Sequence changes in a minibinder directed at a DinB superfamily protein

The target is a bacterial protein of the DinB superfamily, or possibly one domain of it. Its binding site combines helical surfaces rich in histidines and aromatic residues with several neighboring loops.

The target sequence is: MASSLIGVLKILFTRDLTKLREEISRYENEENLWRVAPGTTNSGGNLCLHLIGNLNTYIAAEFGGTGYVRDRAHEFAGKDIPVAELLVMIDRTIVDVNKGLDEVAEEQLLQDYPQLVFAEKTTTEYFLVHLAGHLSYHLGQINYHRRMLEAG

The starting design, a minibinder of 90 residues, is: MLEDLSVDDFFDRLFEFDLGDDGKKFVEKFEERIEELEEDPDSDYAEKEELYYEFFVESKKISENDPGFNPEFLKLIEDYYNERFDIFAI

Computed backbone of the complex, before any changes:
């Protein structure tokens, strides 16, 4: 285990984005990726696009200066993007998130995250931990989305 | 649950805050836009979600100049959005 919060977060983001890549690749019928399961509001494909946009915005662009410009509307309205393209986007996100995290100075962790993302400001460390939890939360939704739509 | 709150009840709660004149007009304009979209049989989930998200983002900007747009006010919008659209992500 790494000895710093940033080191731990790099491990967790890499682990879970790699898991996301695996989940997306495991859809046997690619159409299912873009279906909304009964009782839910978002497809696995849109949740994947959302995770990519979220992390590229709040980590990669904010700290790594990638110039990523978020199209949040497309995260929820996009459809029928080939799996191969999604995998490339995830692979790029892994690289750019790790580079962004390398740019976070230790003293920044206790300072406010630069953007007012929630109803009130949070520390950078709180928000980075939130983003790790957010990734895991939607990853779980995607896992169940795939399992439920492809069972039977 | 906030997700069970009608659009009217949601905005009634927002108007309980001591908003400035410009802030009130802003909220009223979004109330009208949201009600029209909610009543439109052709509108879809993504359109509604985007409008509520825009309302939250623009409300945060207003909070720089309107003390009535305090953290509790903004939290109500944030919570209503997250619960109504079953999405845990900004």
């Amino acid at each position: 285990m790494a000895s710093s919060l940033i080191g731990v977060l790099k491990i967790l983001f890499t682990r879970d984005l790699t898991k996301l890549r695996e989940e997306i690749s495991r859809y046997e019928n690619e159409e299912n990726l873009w279906r909304v399961a009964p009782g839910t509001t978002n497809s696995g494909g849109n949740l994947c696009l959302h995770l990519i946009g979220n992390l590229n915005t709040y980590i990669a662009a904010e700290f790594g200066g990638t110039g990523y410009v978020r199209d949040r509307a497309h995260e929820f309205a996009g459809k029928d993007i080939p799996v191969a393209e999604l995998l490339v986007m995830i692979d790029r996100t892994i690289v750019d998130v790790n580079k962004g995290l390398d740019e976070v100075a230790e003293e920044q962790l206790l300072q406010d995250y630069p953007q007012l993302v929630f109803a009130e400001k949070t520390t950078t460390e709180y928000f980075l931990v939130h983003l790790a939890g957010h990734l895991s939360y939607h990853l779980g939704q995607i896992n169940y989305h795939r399992r439920m739509l492809e069972a039977g | 649950m906030l997700e069970d709150l009608s659009v009217d009840d949601f905005f009634d709660r927002l108007f309980e805050f001591d908003l400035g004149d410009d802030g009130k007009k802003f909220v009223e304009k979004f109330e009208e836009r949201i009600e029209e979209l909610e009543e439109d049989p052709d509108s879809d989930y993504a359109e509604k979600e985007e409008l509520y998200y825009e309302f939250f983002v623009e409300s945060k900007k207003i909070s720089e100049n309107d003390p009535g747009f305090n953290p509790e006010f903004l939290k109500l919008i944030e919570d209503y959005y997250n619960e109504r659209f079953d999405i845990f992500a900004i």

All structures and binding outcomes described here are computed predictions, and none is an experimental measurement. The binder meets the target through its third and fourth helices and its C-terminal tail. Each variant is compared with the parent sequence, the best design up to that point, and replaces it only when predicted to bind better.

Introduced into the starting design, P71V in helix 4 and I87V in the tail tighten predicted binding. V71 rests against target E120 as the proline did, while V87 keeps target F76 and adds H50 and H138. Nearby, binder D86 gains hydrogen bonds to target Y137 and Q141. The smaller residue may let the tail settle differently, though neither change is tested alone. Both are carried forward.

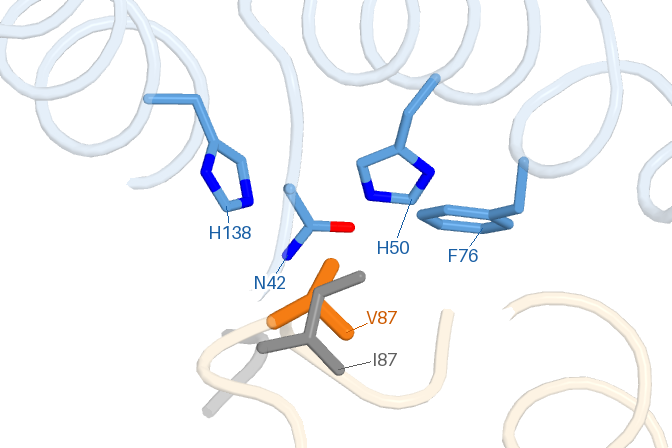
The I87V change, with the old side chain in gray, the new one in orange, and target N42, H50, F76 and H138 in blue. Dashes in these pictures mark polar contacts in a single prediction; the discussion ignores those that don't recur across predictions.

As a variant of this parent sequence, I90T is a stronger predicted binder. The terminal isoleucine lies against target Y58, V117, F118, F127 and H130. Threonine retains V117, F118 and H130, hydrogen bonds to target N54, and bonds through its backbone to target R70. A branched side chain bearing a hydroxyl seems to suit this partly polar pocket, and the change is kept.

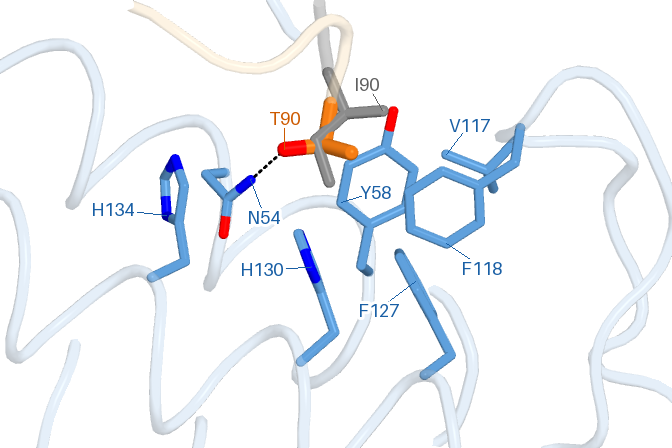
The I90T change among target N54, Y58, V117, F118 and H130.

If E49R and F56A are applied to helix 3, binding is expected to fall sharply. In the parent sequence, E49 forms a salt bridge with target R72, and F56 covers target F118 and A119. The variant cannot be placed reliably on the target, so its contacts are unknown. Repulsion between the arginines and loss of aromatic packing are both plausible causes.

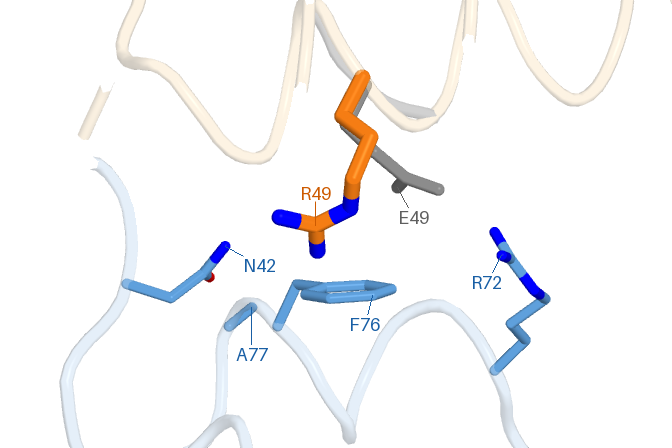
The E49R change, laid onto the earlier design's pose, beside target R72 and F76.

The prediction for D86V in the tail is a loss of binding. Aspartate hydrogen bonds to target Y137 and Q141, whereas valine only leans on target T41. Since this change stands alone, it suggests that the polar bonds are worth more here than a small hydrophobic contact.

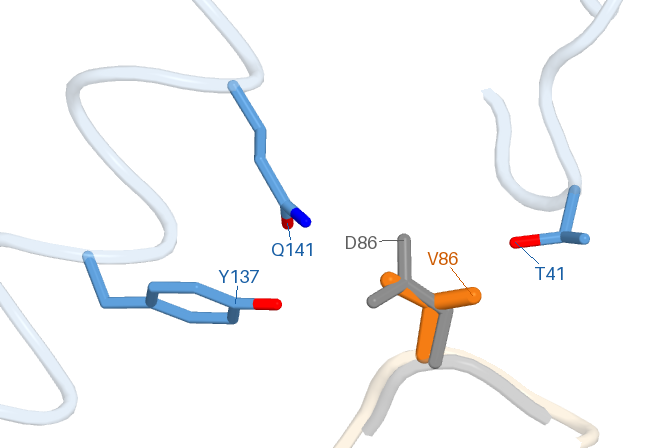
The D86V change with target T41, Y137 and Q141.

Pairing E49D in helix 3 with L74Q in helix 4 weakens modelled binding. D49 preserves the salt bridge to target R72 and the contact with F76, but Q74 only grazes target A119, against which leucine sits. Binder Y45 also loses target N42 and F76. The missing hydrophobic contact is a plausible cause, although the shorter acid may contribute.

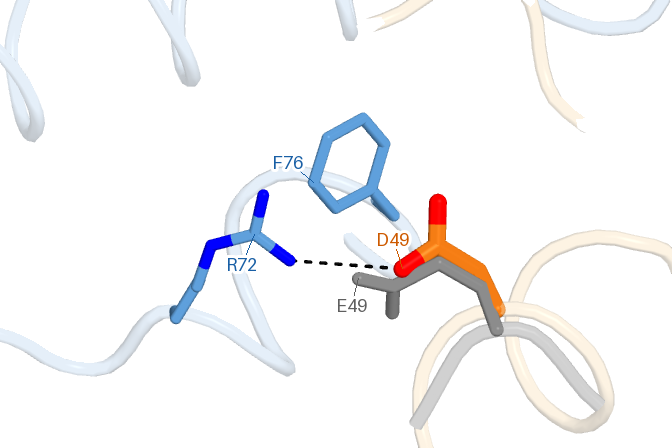
The E49D change with target R72 and F76.

Should A46M be adopted in helix 3, the target is predicted to be held more weakly. Alanine fits against target F76 and A77, while methionine reaches only F76, and the neighboring binder Y45 loses packing against target N42 and F76. The helix probably approaches too closely here to accommodate a long side chain.

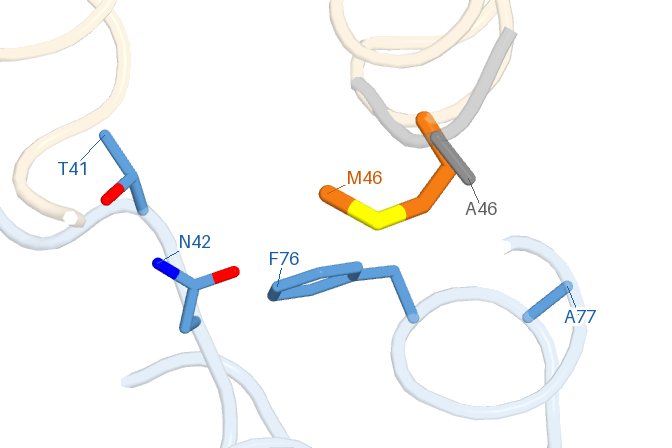
The A46M change near target T41, N42, F76 and A77.

Engineered into the parent sequence, Y45N in helix 3 and E78Q in helix 4 roughly preserve predicted binding. N45 exchanges the tyrosine's contacts with target T41, N42 and F76 for a hydrogen bond to the T41 backbone. Q78, like glutamate, lies against target F118 and bonds to the A119 backbone, so its charge appears dispensable. Neither change is retained.

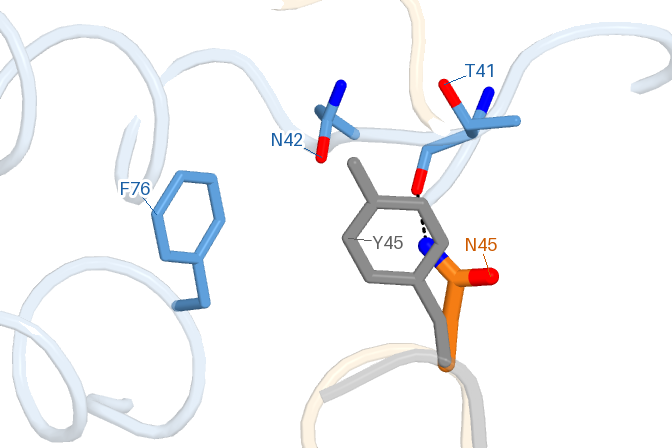
The Y45N change with target T41, N42 and F76.

The variant carrying K60A in helix 3 and F85A in helix 4 is a far weaker predicted binder. Lysine hydrogen bonds to the backbone of target L116 and V117, which the alanine side chain cannot do. F85 only brushes target T41 and N42, and A85 makes no lasting contact. The lysine's bonds are the more obvious loss, but the phenylalanine might also support the binder's own structure.

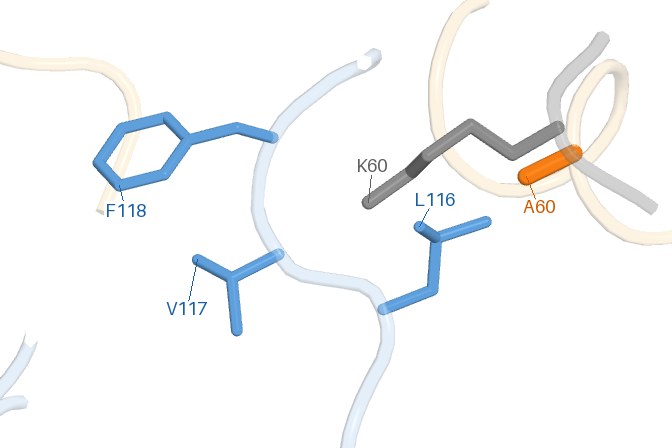
The K60A change beside target L116, V117 and F118.

If Y53L in helix 3 and E78D in helix 4 are applied, computed binding drops steeply. L53 still meets target R72, but D78 loses the hydrogen bond to target A119 and scarcely reaches F118. The salt bridge between binder K75 and target E120 also disappears. Given the tolerance of glutamine, position 78 may depend on length, although removing the ring at 53 could also matter.

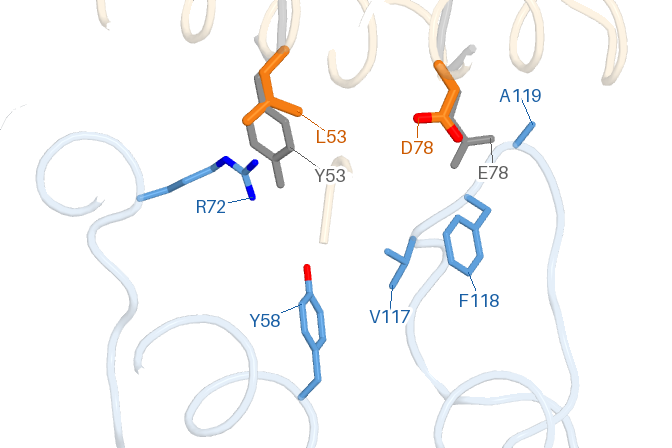
The E78D and Y53L changes with target R72, F118 and A119.

For K60M in helix 3 together with the tail reversion V87I, the binding prediction is a loss. Methionine lies against target L116 and F118 but cannot donate lysine's hydrogen bonds. I87 keeps target F76 and adds H50, while binder K75 again loses its salt bridge. The result is consistent with a need for a donor at 60, without isolating it.

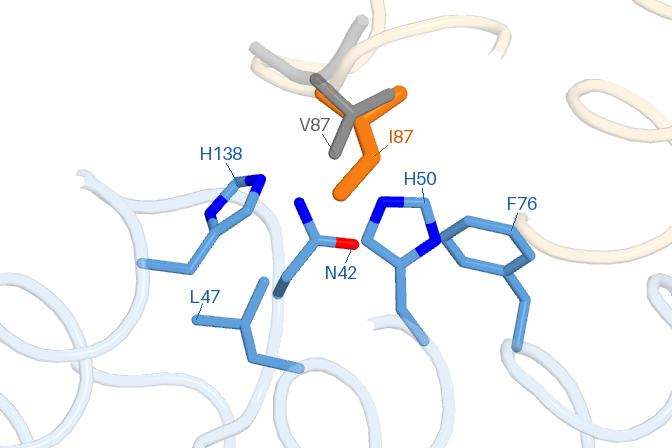
The V87I change among target N42, H50, F76 and H138.

Combining K75V and E78F in helix 4 greatly weakens predicted binding. Valine gives up the salt bridge to target E120 and most of the contact with A119. Phenylalanine still meets target F118 but loses the bond to the A119 backbone. This edge of the target loop appears to favor polar partners.

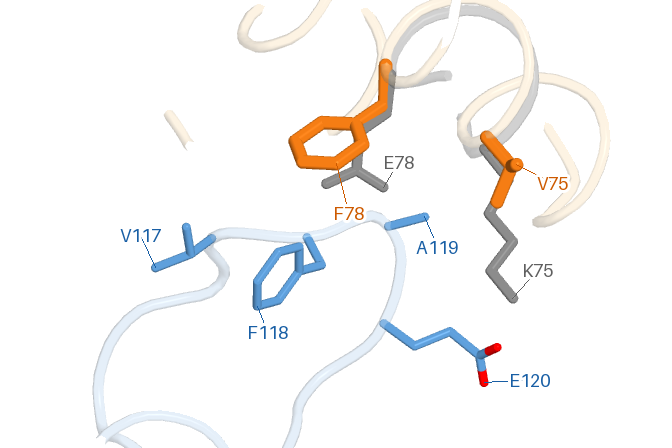
The E78F and K75V changes against target V117, F118, A119 and E120.

Should E49Q in helix 3 and A89V in the tail be adopted, the target is expected to be held more tightly. Q49 stays against target F76 without the salt bridge to R72, which therefore seems unnecessary. Alanine only skims target R72 and V117, whereas V89 settles against F118. Binder E50 also gains contact with target A73, and binder T90 a backbone hydrogen bond to target N54. Better tail packing may explain the gain, but the two effects cannot be separated. Both changes enter the parent sequence.

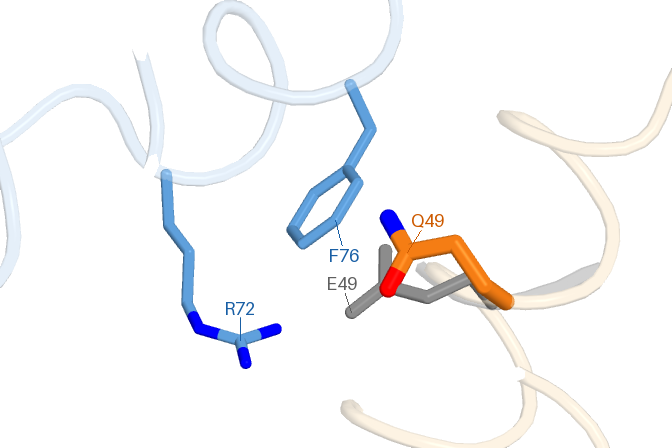
The E49Q change with target R72 and F76.

Built into the new parent sequence, E50T and Y52V in helix 3 leave predicted binding about the same. T50 makes lighter contact with target A73 than glutamate does, and neither residue at 52 engages the target consistently. Both positions appear peripheral, and the changes are not kept.

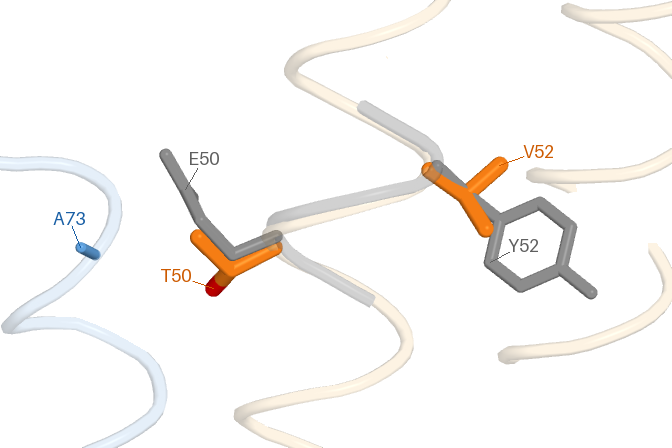
The E50T and Y52V changes with target A73.

With R84H in helix 4 and T90N in the tail, the variant is predicted to be about as effective a binder as the parent sequence, which stays in place. Either residue at 84 hardly reaches target T41. N90 loses packing against target V117, F118 and F127, but keeps Y58 and hydrogen bonds to H134 as well as H130. The added polar bond may offset the lost packing.

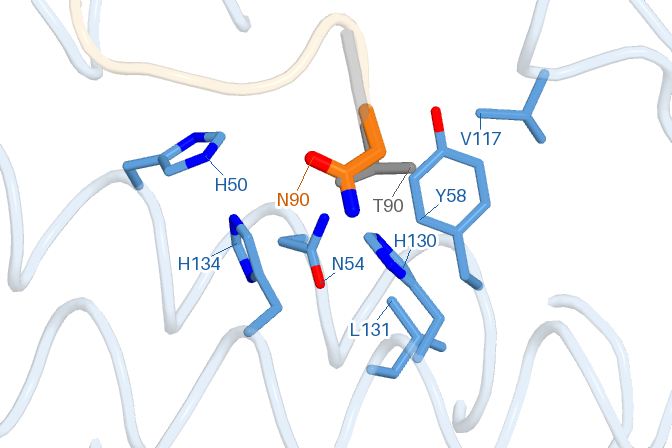
The T90N change among target N54, Y58, V117, H130 and H134.

If Y45N in helix 3 and Y81H in helix 4 are applied, modelled binding stays essentially flat. N45 largely withdraws from target T41, and H81 loses the tyrosine's hydrogen bond to target R72. Neither contact seems to contribute much, and the parent sequence is unchanged.

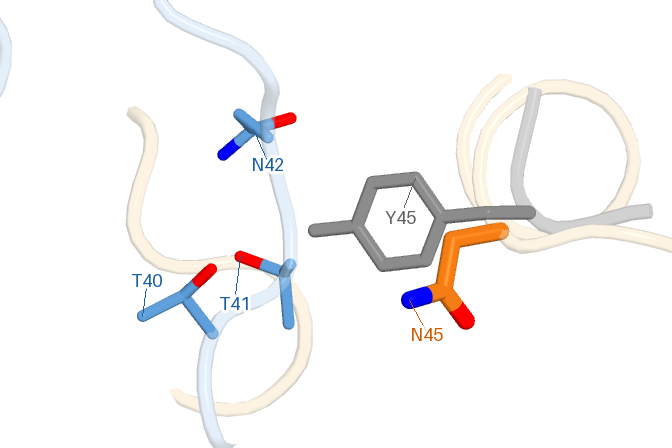
The Y45N change beside target T40, T41 and N42.

The prediction for V71Y in helix 4 with V87H in the tail is a loss of binding. Tyrosine adds target A119 to the existing E120 contact, and histidine adds target H138 to F76. However, binder K75 separates from target E120, and binder A46 from target A77. The larger side chains may displace more useful interactions than they create.

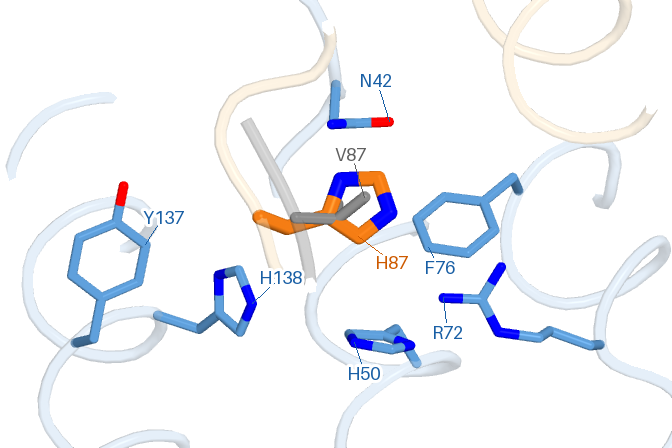
The V87H change among target H50, R72, F76 and H138.

The best design overall carries E49Q, P71V, I87V, A89V and I90T, and is predicted to bind far better than the starting design, with a confidently modelled interface.

Its sequence is: MLEDLSVDDFFDRLFEFDLGDDGKKFVEKFEERIEELEEDPDSDYAEKQELYYEFFVESKKISENDPGFNVEFLKLIEDYYNERFDVFVT

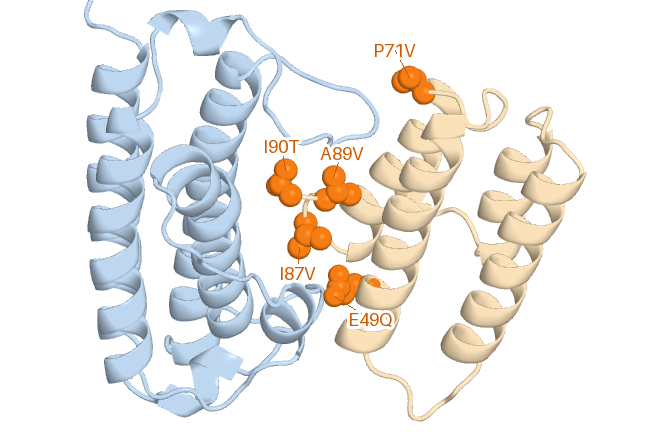
The whole final complex, with the target in pale blue, the binder in pale orange, and side chains that differ from the start as orange spheres.

Against this target, the predictions favor a closely fitted tail of mixed polarity. It places aspartate at 86 against target Y137 and Q141, compact valines at 87 and 89 against target F76 and F118, and a small polar residue at 90, threonine or asparagine, near target N54 and H130. Binder F88 lies against target H130, H134 and Y137, although no variant tests it.

On the binder's helices, where most evidence comes from paired changes, the predictions favor a grip on the target loop from L116 to E120. This involves an aromatic residue at 56, leucine at 74, lysines at 60 and 75, and glutamate or glutamine at 78. Facing target F76, position 46 is best kept small and 49 can be neutral, while binder positions 45, 50, 52, 81 and 84 tolerate the replacements tried. The predictions argue against added bulk at 46, probably against bulk at 71 or 87 and positive charge at 49, and against giving up the polar bonds made by 60, 75, 78 and 86.